The target is a lipoprotein, with this sequence: MTLLRPFPRIRRAALPLALCAGLAATLTGCGGDEVDPDAGTNGVGKLEAPAIEKKAQAAADGAKAVRLAGTLVSKGGTYKLNMRLKPDGGTGSVTTKNGTFELLRVGEELFLKADAGFWAHEESGSGSGPGSGSGTGSGSGSGSGSGSGKGGDGGAQAADKLDDKYVKVPEDDPSYKQLRGFTDMGLLLDGLVALHGTVVKGDHEKIGGIRTINIRGGQNGDGGSLDVSLDGKPFPLRLARGGGAGVVVLSEWDRDFPLAEPAEGQTVDYGQQLPRT

The starting minibinder is: SEEEERKKKIEELEEEVVENYKKLKKKHERTVKKILKKGGSPKNIELAQIHTAIFKALSRIMFPEFDVLSALL

Here is the predicted structure of the unmutated complex.
Amino acid sequence: MTLLRPFPRIRRAALPLALCAGLAATLTGCGGDEVDPDAGTNGVGKLEAPAIEKKAQAAADGAKAVRLAGTLVSKGGTYKLNMRLKPDGGTGSVTTKNGTFELLRVGEELFLKADAGFWAHEESGSGSGPGSGSGTGSGSGSGSGSGSGKGGDGGAQAADKLDDKYVKVPEDDPSYKQLRGFTDMGLLLDGLVALHGTVVKGDHEKIGGIRTINIRGGQNGDGGSLDVSLDGKPFPLRLARGGGAGVVVLSEWDRDFPLAEPAEGQTVDYGQQLPRT
Amino acid sequence: SEEEERKKKIEELEEEVVENYKKLKKKHERTVKKILKKGGSPKNIELAQIHTAIFKALSRIMFPEFDVLSALL
């Protein structure tokens, strides 16, 4: 009985008929839908959108650290940020149309670091002037202008002395508050992890292999959007501001990093009497 | 309205930035005068030039191209 016996395995596939009946019951169960994008998650994706926002805000508020990278658009232009933030300080870079600089805050001590080109930028082309912008700066520099080089461009000489130095900005300086804001984890997260208008739920998505739930302000997202992690703590992982006003990625949540004041020899105290040489 | 309140807050922050720039400029001018009042030595001229380079750089990133608080609203 060849057909039955080689194919009784097929007929034991009739045993699989019982198995197929089990499969049919499983398939019938599929109509009750086993596709659950929240299966095995932290459960936050099942909440109403306003509750998801509260969970994301609470997670951000309780965090020990975060990396913030992306763009913000303001009246004055577009800023690129790459900041590592803790409750007690932060460090990272800010890029504007006027150059790139580094901020470092340890407690209330605030430092600004940049290269000579940044410090010389507004000095009528000291960074692009005869002595530094032409090939003479890279070669033997002499003869790029008239007179003695020392007296001719004090701004370029000053910028060279500031190259890769930490300029300490005192707490009472008029610039302190604005500069500090880029290193203020609480301020940045409170402003960024906030939606405007009626908060509605969007789609499930993966960001860097992590499942997320989208929420947004308004039906069209005009009040911004957040992608909230469904893995572990419900941290916001990506934020888009309304009206195309910036996209920020939040990562490295709760991942510590070193934060220390610069050595005194690497520091220029802007707000004090300058003679600390 | 919510949008009107947000616009008012943005205007207040921008006005604060302008006022802080004016204060920064006055502080800079007083500081340079103080340095040079001690004499026109090469060291004092250099210190004044360093302070001026810092002031100019802060002016570029503080006003109006640099207003993160307004951007957060």
């Amino acid at each position: 009985m060849t057909l039955l016996r080689p194919f009784p395995r097929i007929r034991r596939a009739a045993l699989p008929l019982a198995l197929c009946a089990g499969l049919a019951a499983t398939l019938t169960g599929c109509g009750g839908d086993e596709v659950d994008p929240d299966a095995g998650t932290n459960g936050v994706g099942k909440l109403e959108a306003p509750a998801i926002e509260k969970k994301a805000q609470a997670a951000a508020d309780g965090a020990k650290a975060v990396r913030l990278a992306g763009t913000l658009v303001s009246k004055g232009g577009t800023y690129k940020l790459n900041m590592r933030l803790k409750p007690d300080g932060g460090t990272g870079s800010v890029t504007t149309k006027n150059g790139t600089f580094e901020l470092l805050r340890v407690g209330e001590e605030l430092f600004l670091k940049a290269d000579a080109g940044f410090w010389a930028h507004e000095e009528s082309g000291s960074g692009s002037g005869p002595g530094s912008g032409s090939g003479t700066g890279s070669g033997s520099g002499s003869g790029s202008g008239s007179g003695s080089g020392k007296g001719g461009d004090g701004g370029a000489q000053a910028a060279d002395k500031l190259d890769d130095k930490y300029v300490k900005v005192p707490e009472d300086d008029p610039s302190y508050k604005q500069l500090r804001g880029f290193t203020d984890m609480g301020l940045l997260l409170d402003g960024l992890v906030a939606l405007h208008g009626t908060v509605v739920k969007g789609d499930h998505e993966k960001i860097g292999g992590i499942r997320t739930i989208n929420i947004r302000g308004g039906q069209n997202g005009d009040g911004g959007s957040l992608d909230v992690s469904l893995d572990g703590k419900p941290f916001p992982l990506r934020l888009a501001r309304g009206g195309g006003a910036g996209v920020v990625v939040l990562s490295e949540w709760d991942r510590d990093f070193p934060l220390a004041e610069p050595a005194e020899g690497q520091t220029v105290d802007y707000g004090q009497q300058l003679p600390r040489t | 309205s919510e949008e009107e309140e947000r616009k008012k807050k943005i205007e207040e922050l921008e006005e604060e930035v302008v006022e802080n720039y004016k204060k920064l400029k006055k502080k800079h001018e007083r500081t340079v005068k103080k340095i040079l009042k001690k004499g026109g030595s090469p060291k004092n001229i250099e210190l004044a030039q360093i302070h001026t380079a810092i002031f100019k750089a802060l002016s570029r990133i503080m006003f109006p191209e640099f207003d993160v608080l307004s951007a957060l609203l």

All structures and outcomes below are computed by a prediction model rather than measured, so real binding may differ.

The first step is Phe66Leu, in the binder's second helix, where the phenylalanine has no lasting contact with the target. With it in place, the binder is predicted to match the starting design, which stays the reference. The leucine does not engage the target either, which probably explains why the swap matters so little.

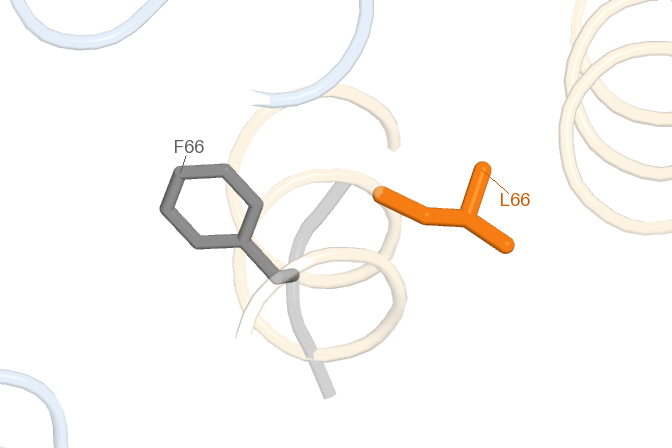
Phe66Leu is shown with the old binder overlaid on the new pose, the old side chain gray and the new orange; target residues, blue in the close-ups, are too distant to appear here. These views use one predicted model apiece and draw its polar contacts as dashes; the text counts only contacts that most of the models share.

Next is Glu65Trp. This second-helix glutamate rests against target Gly76 and forms a salt bridge with Lys97. Swapping in tryptophan is expected to give a stronger binder, and this becomes the reference. The pose shifts, and the ring settles against target Gln178, Gly181, Phe182, Leu187 and Leu188. Covering that largely hydrophobic patch is probably worth more than the salt bridge.

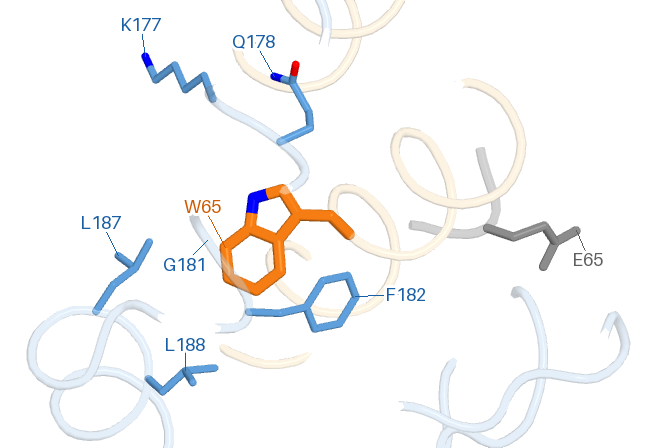
Glu65Trp, with the old binder overlaid on the new pose, near target Gln178, Gly181, Phe182, Leu187 and Leu188.

Ala57His + Met62Trp changes two second-helix residues: the alanine touches target Phe118 and Trp119, the methionine Ser175 and Gln178. Computationally, this binder compares very unfavorably with the reference. Both positions keep their partners and Trp62 adds target Pro174, but binder Leu58 loses target Leu179, and binder Ile61 loses Phe182. The extra bulk may keep the helix from seating, though neither change is tested alone.

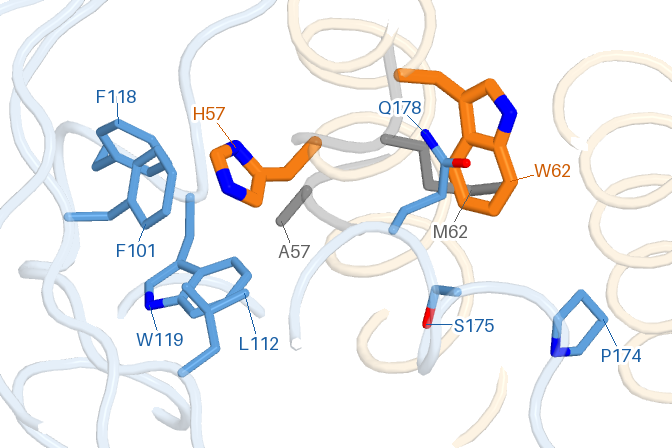
Ala57His + Met62Trp among target Phe118, Trp119, Pro174, Ser175 and Gln178.

Asn20Asp + Trp65Glu replaces a first-helix asparagine that hydrogen-bonds to target Gln178, along with the tryptophan on the Phe182 patch. Taken together, the changes appear to disfavor binding in the model. The pose moves, Asp20 lies against target Pro174, and Glu65 regains its salt bridge to target Lys97. Vacating the hydrophobic patch is the likely cost, given the earlier single change at 65.

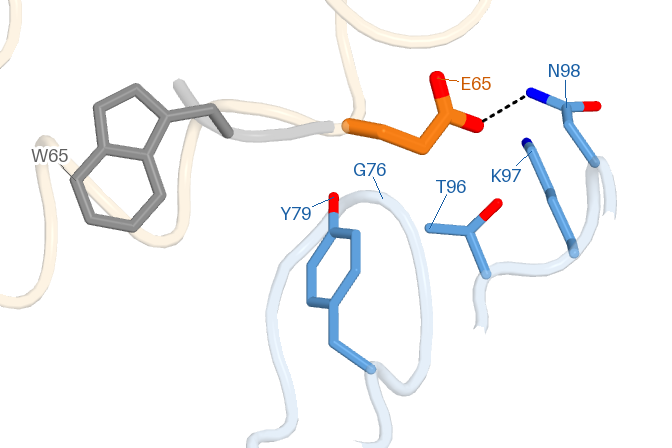
Trp65Glu, with the old binder overlaid on the new pose, near target Gly76, Tyr79 and Lys97.

Glu46Leu + Asp67Ile removes two acids from the second helix. Glu46 pairs with target Lys161, while Asp67 hydrogen-bonds to target Ser74, Tyr79 and the Gly76 backbone. In this variant, the predicted interaction is weakened. Leu46 touches target Gln157 and Ala158, and Ile67 simply leans on Tyr79. These nonpolar contacts may not repay the lost polar ones, but the two effects cannot be separated.

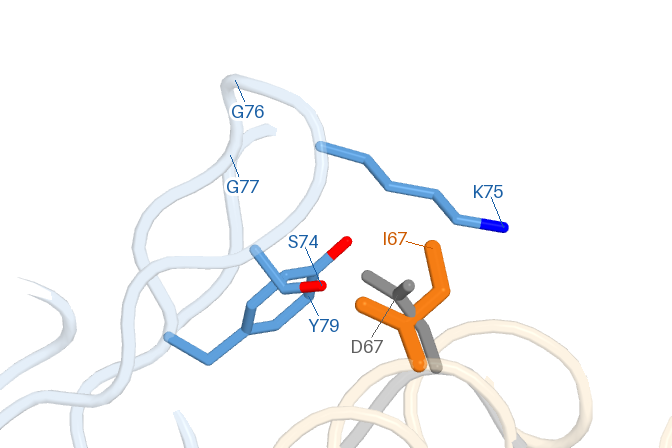
Asp67Ile beside target Ser74, Gly76 and Tyr79.

Leu24Arg + Ala71Arg alters a first-helix leucine lying on target Pro174 and Ser175, and an alanine near the binder's C-terminus whose backbone hydrogen-bonds to target Arg241. With both in place, the binder is predicted to fall far short of the reference. Those contacts survive, and Arg71 adds target Val73 and Ser74, but binder Glu16 and Val17 lose their packing against target Lys177 and Gln178. Long, charged side chains may fit poorly here, with Arg71 also bringing like charge near Arg241.

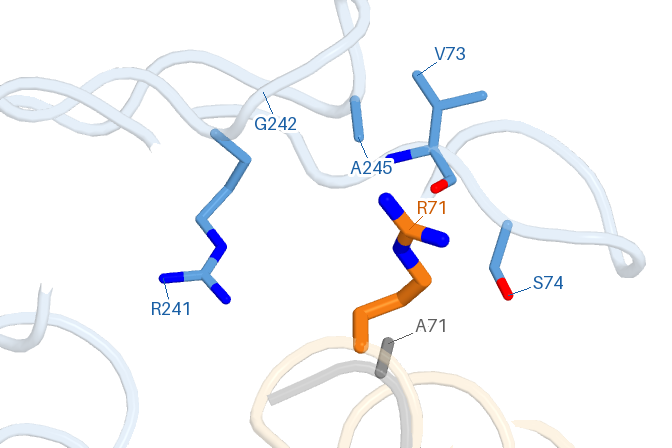
Ala71Arg near target Val73, Ser74 and Arg241.

In Lys27Pro + Met62Glu, the outgoing first-helix lysine forms a salt bridge with target Asp173, and the methionine touches Ser175 and Gln178. Swapping in this pair is expected to leave a much weaker binder. Pro27 makes no stable contact, the pose shifts, and Glu62 ends up making a backbone hydrogen bond to target Tyr79. Proline tends to disrupt helices and glutamate is a poor substitute for methionine's nonpolar packing, so either could be responsible.

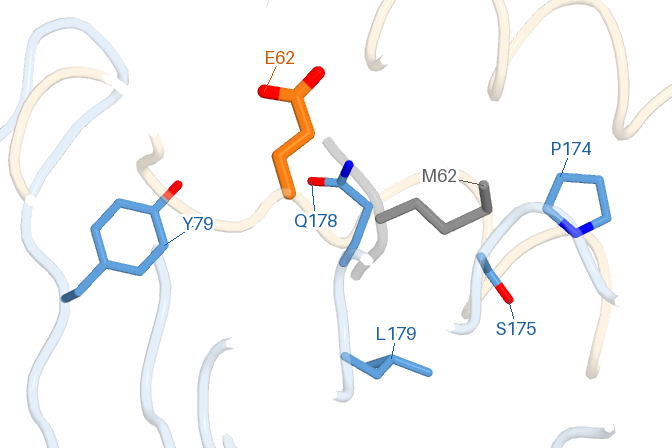
Met62Glu with target Tyr79, Ser175, Gln178 and Leu179.

The next step is Arg60Ser + Asp67Tyr. Arg60, on the second helix, lies against target Asn98 and His121 and hydrogen-bonds to the Phe118 backbone; Asp67 bonds to target Ser74, Gly76 and Tyr79. Computationally, this binder performs comparably to the reference. Ser60 only grazes Phe118, while Tyr67 rests on target Lys75 and Tyr79 and bonds to Ser74 through its backbone. Either the arginine is dispensable or the tyrosine makes up for it.

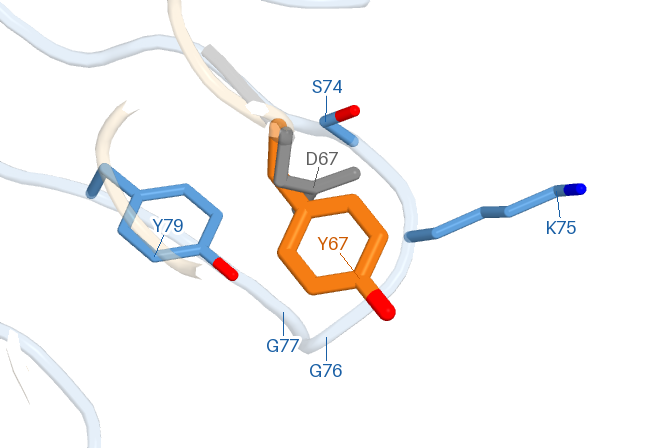
Asp67Tyr beside target Ser74, Lys75 and Tyr79.

Ala71Ser revisits the residue whose backbone bonds to target Arg241. Taken on its own, it appears binding-neutral in the model. Serine keeps that bond and adds a side-chain hydrogen bond to the same arginine, which may do little more than replace a bond to water.

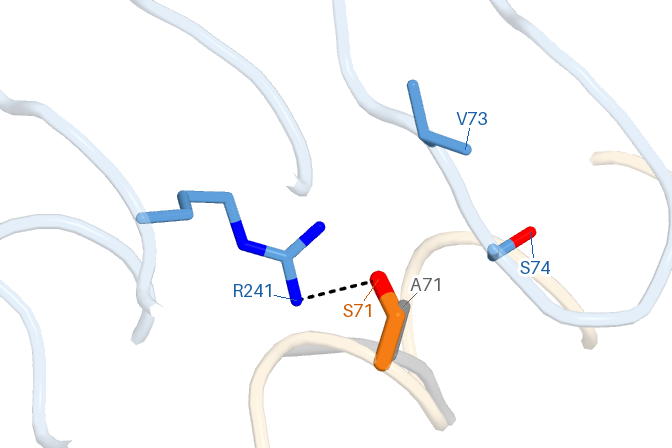
Ala71Ser near target Val73, Ser74 and Arg241.

Leu24Ser shortens the side chain lying on target Pro174 and Ser175. In this variant, the modelled interaction is preserved. Serine retains only Pro174, while binder Ile54 picks up target Trp119 and binder Leu58 picks up Val169. A large hydrophobic residue seems unnecessary at 24.

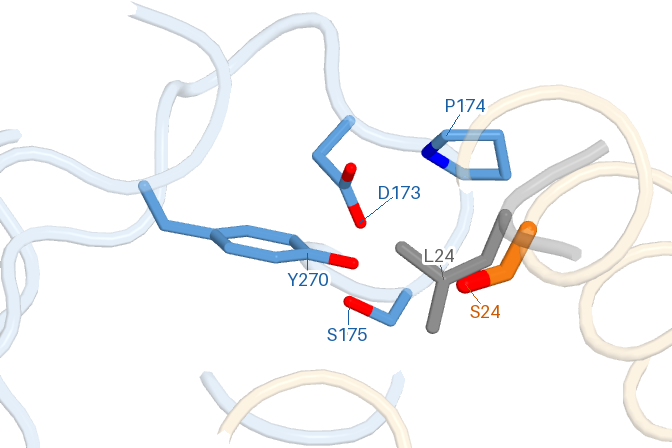
Leu24Ser near target Asp173, Pro174 and Ser175.

Lys27Met + Val68Phe replaces the lysine paired with target Asp173 and a second-helix valine touching target Tyr79 and Phe182. With these in place, the binder is predicted to match the reference. Met27 meets target Pro174, Tyr270, Gly271 and Gln272, and Phe68 extends to target Leu72, Leu81 and Leu188. The broader packing may merely offset the lost salt bridge.

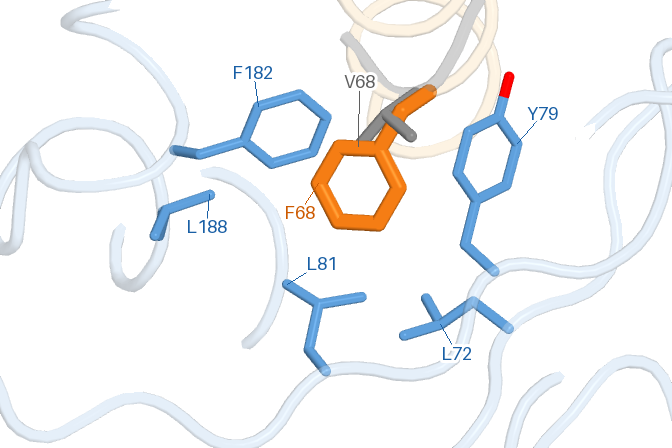
Val68Phe among target Leu72, Tyr79, Leu81, Phe182 and Leu188.

Phe55Tyr adds a hydroxyl to a second-helix ring with no consistent target contact. Swapping it in is expected to leave an equally good binder. The tyrosine just brushes target Tyr270, probably too lightly to matter.

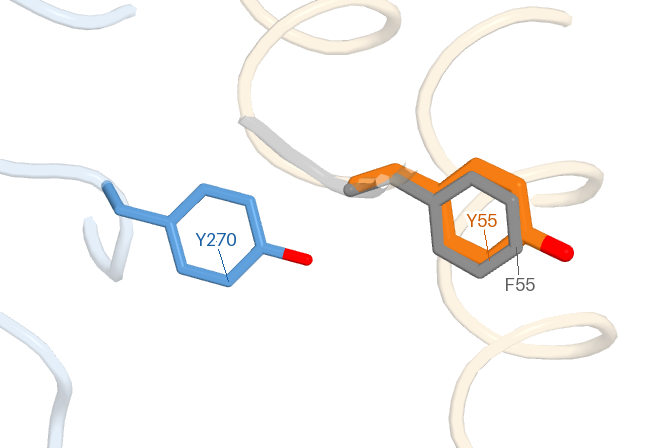
Phe55Tyr near target Tyr270.

His51Leu changes a second-helix residue resting on target Tyr270 and Leu274. Computationally, the binder carrying it is on a par with the reference. Leucine keeps Tyr270 and trades Leu274 for target Gln273, suggesting that this site does not need histidine's polar ring.

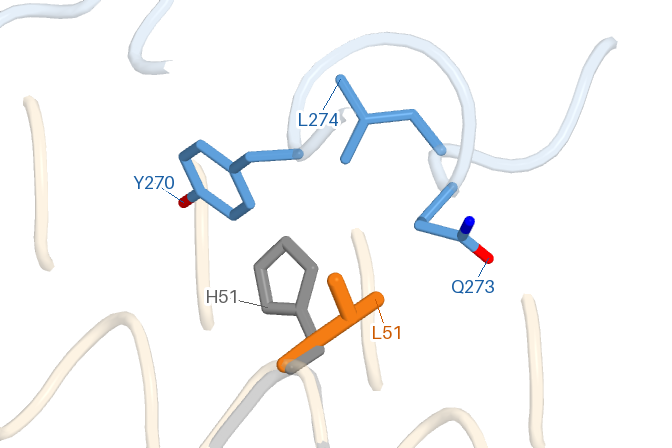
His51Leu beside target Tyr270, Gln273 and Leu274.

Ile35Thr + Ile61Val trims two isoleucines. Ile35, in the first helix, touches target Leu274; Ile61, in the second, sits among target Phe101, Leu112, Phe118, Leu179 and Phe182. Taken together, the changes are predicted to be binding-neutral. Thr35 still reaches Leu274 and Val61 loses only Phe118, so a slightly smaller hydrophobic side chain apparently serves this pocket.

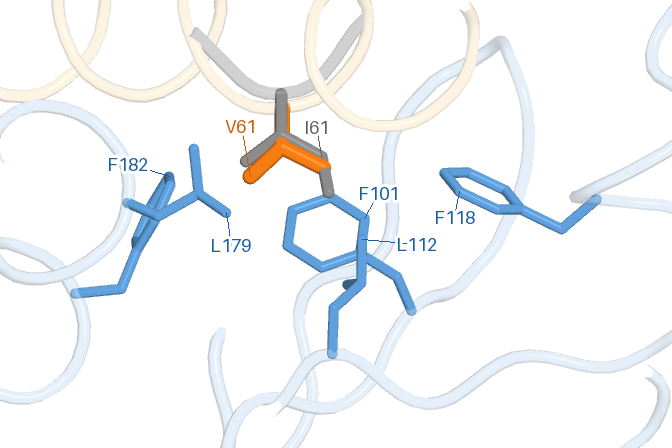
Ile61Val among target Phe101, Leu112, Phe118, Leu179 and Phe182.

With the Glu65Trp design still the reference, the next step is Leu58Lys + Pro64Ala, both in the second helix. The leucine touches target Ser175, Leu179 and Tyr270, and the proline touches Tyr79. In this variant, the predicted interaction is strengthened, and it becomes the reference. Lys58 runs along target Val169 and Ser175 and forms a salt bridge with Asp173, while Ala64 keeps Tyr79. Lysine plausibly supplies both packing and a complementary charge, and alanine may steady the helix, but neither can be credited alone.

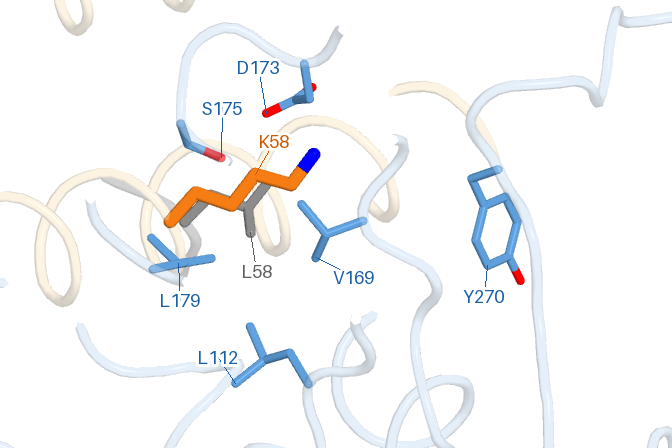
Leu58Lys with target Val169, Asp173, Ser175, Leu179 and Tyr270.

Ile54Ser + Asp67Gln replaces a second-helix isoleucine set against target Trp119, Leu162, Val167 and Tyr270, and the aspartate now bonded to target Gly76 and Tyr79. Swapping in both is expected to leave binding about level with the new reference. Ser54 keeps only Tyr270, while Gln67 hydrogen-bonds to target Ser74 and the Gly76 backbone. The contacts do not clearly explain why losing so much hydrophobic packing is tolerated.

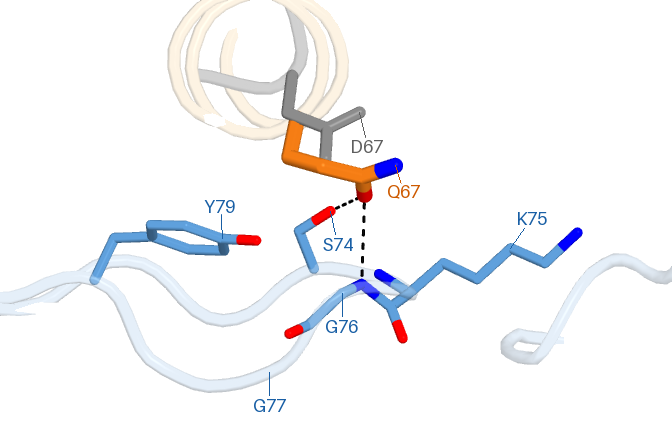
Asp67Gln beside target Ser74, Gly76 and Tyr79.

Glu2Ile changes a residue at the start of the first helix that only skims target His196. Computationally, this binder is comparable to the reference, which stays. The isoleucine has no persistent target contact, so the position is probably too peripheral to count.

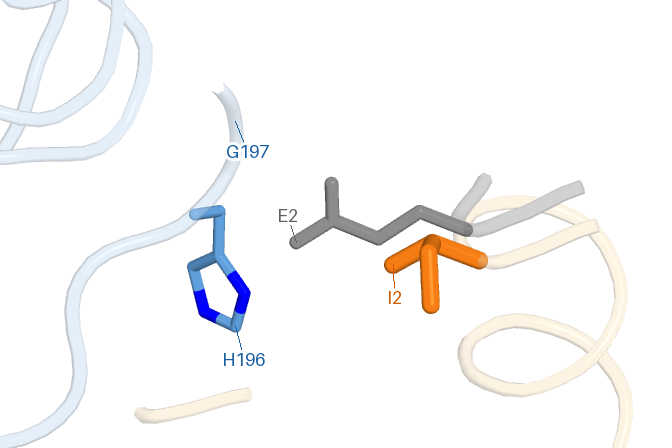
Glu2Ile near target His196 and Gly197.

The best design overall carries Leu58Lys + Pro64Ala + Glu65Trp. It has a confidently modelled interface and is predicted to bind far better than the start.

Its sequence is: SEEEERKKKIEELEEEVVENYKKLKKKHERTVKKILKKGGSPKNIELAQIHTAIFKAKSRIMFAWFDVLSALL

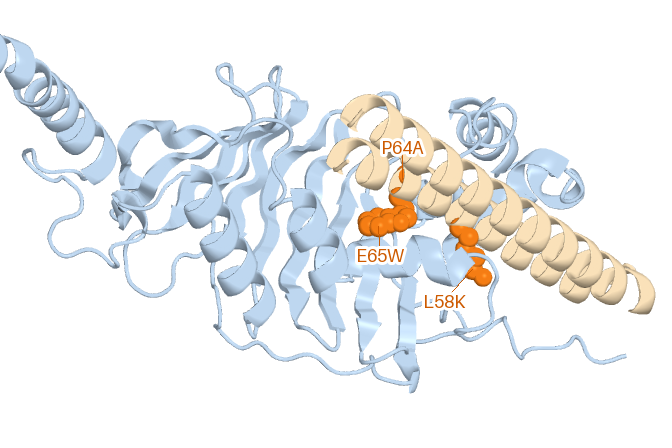
The whole final complex, with the target pale blue, the binder pale orange and the side chains from Leu58Lys + Pro64Ala + Glu65Trp as orange spheres.

For this target, the predictions favor a second helix that covers the hydrophobic surface around target Phe182. The clearest preference is tryptophan at binder position 65, the only improvement isolated by a single change. Around it, the binder does well with isoleucine or valine at 61 in the aromatic pocket, methionine at 62, and valine or phenylalanine at 68. Lysine at 58, reaching target Asp173, is favored together with alanine at 64. At 67, the tolerated residues all keep a hydrogen bond to the target loop around Ser74 and Gly76. Binder positions 2, 51, 55 and 66 are indifferent to the changes tried, and 24 and 71 accept serine.

The predictions argue against glutamate at binder position 65. With less certainty, because the changes come in pairs, they also argue against added bulk at 57 and 62, arginines at 24 and 71, proline at 27 with glutamate at 62, and aliphatic replacements for both acids at 46 and 67.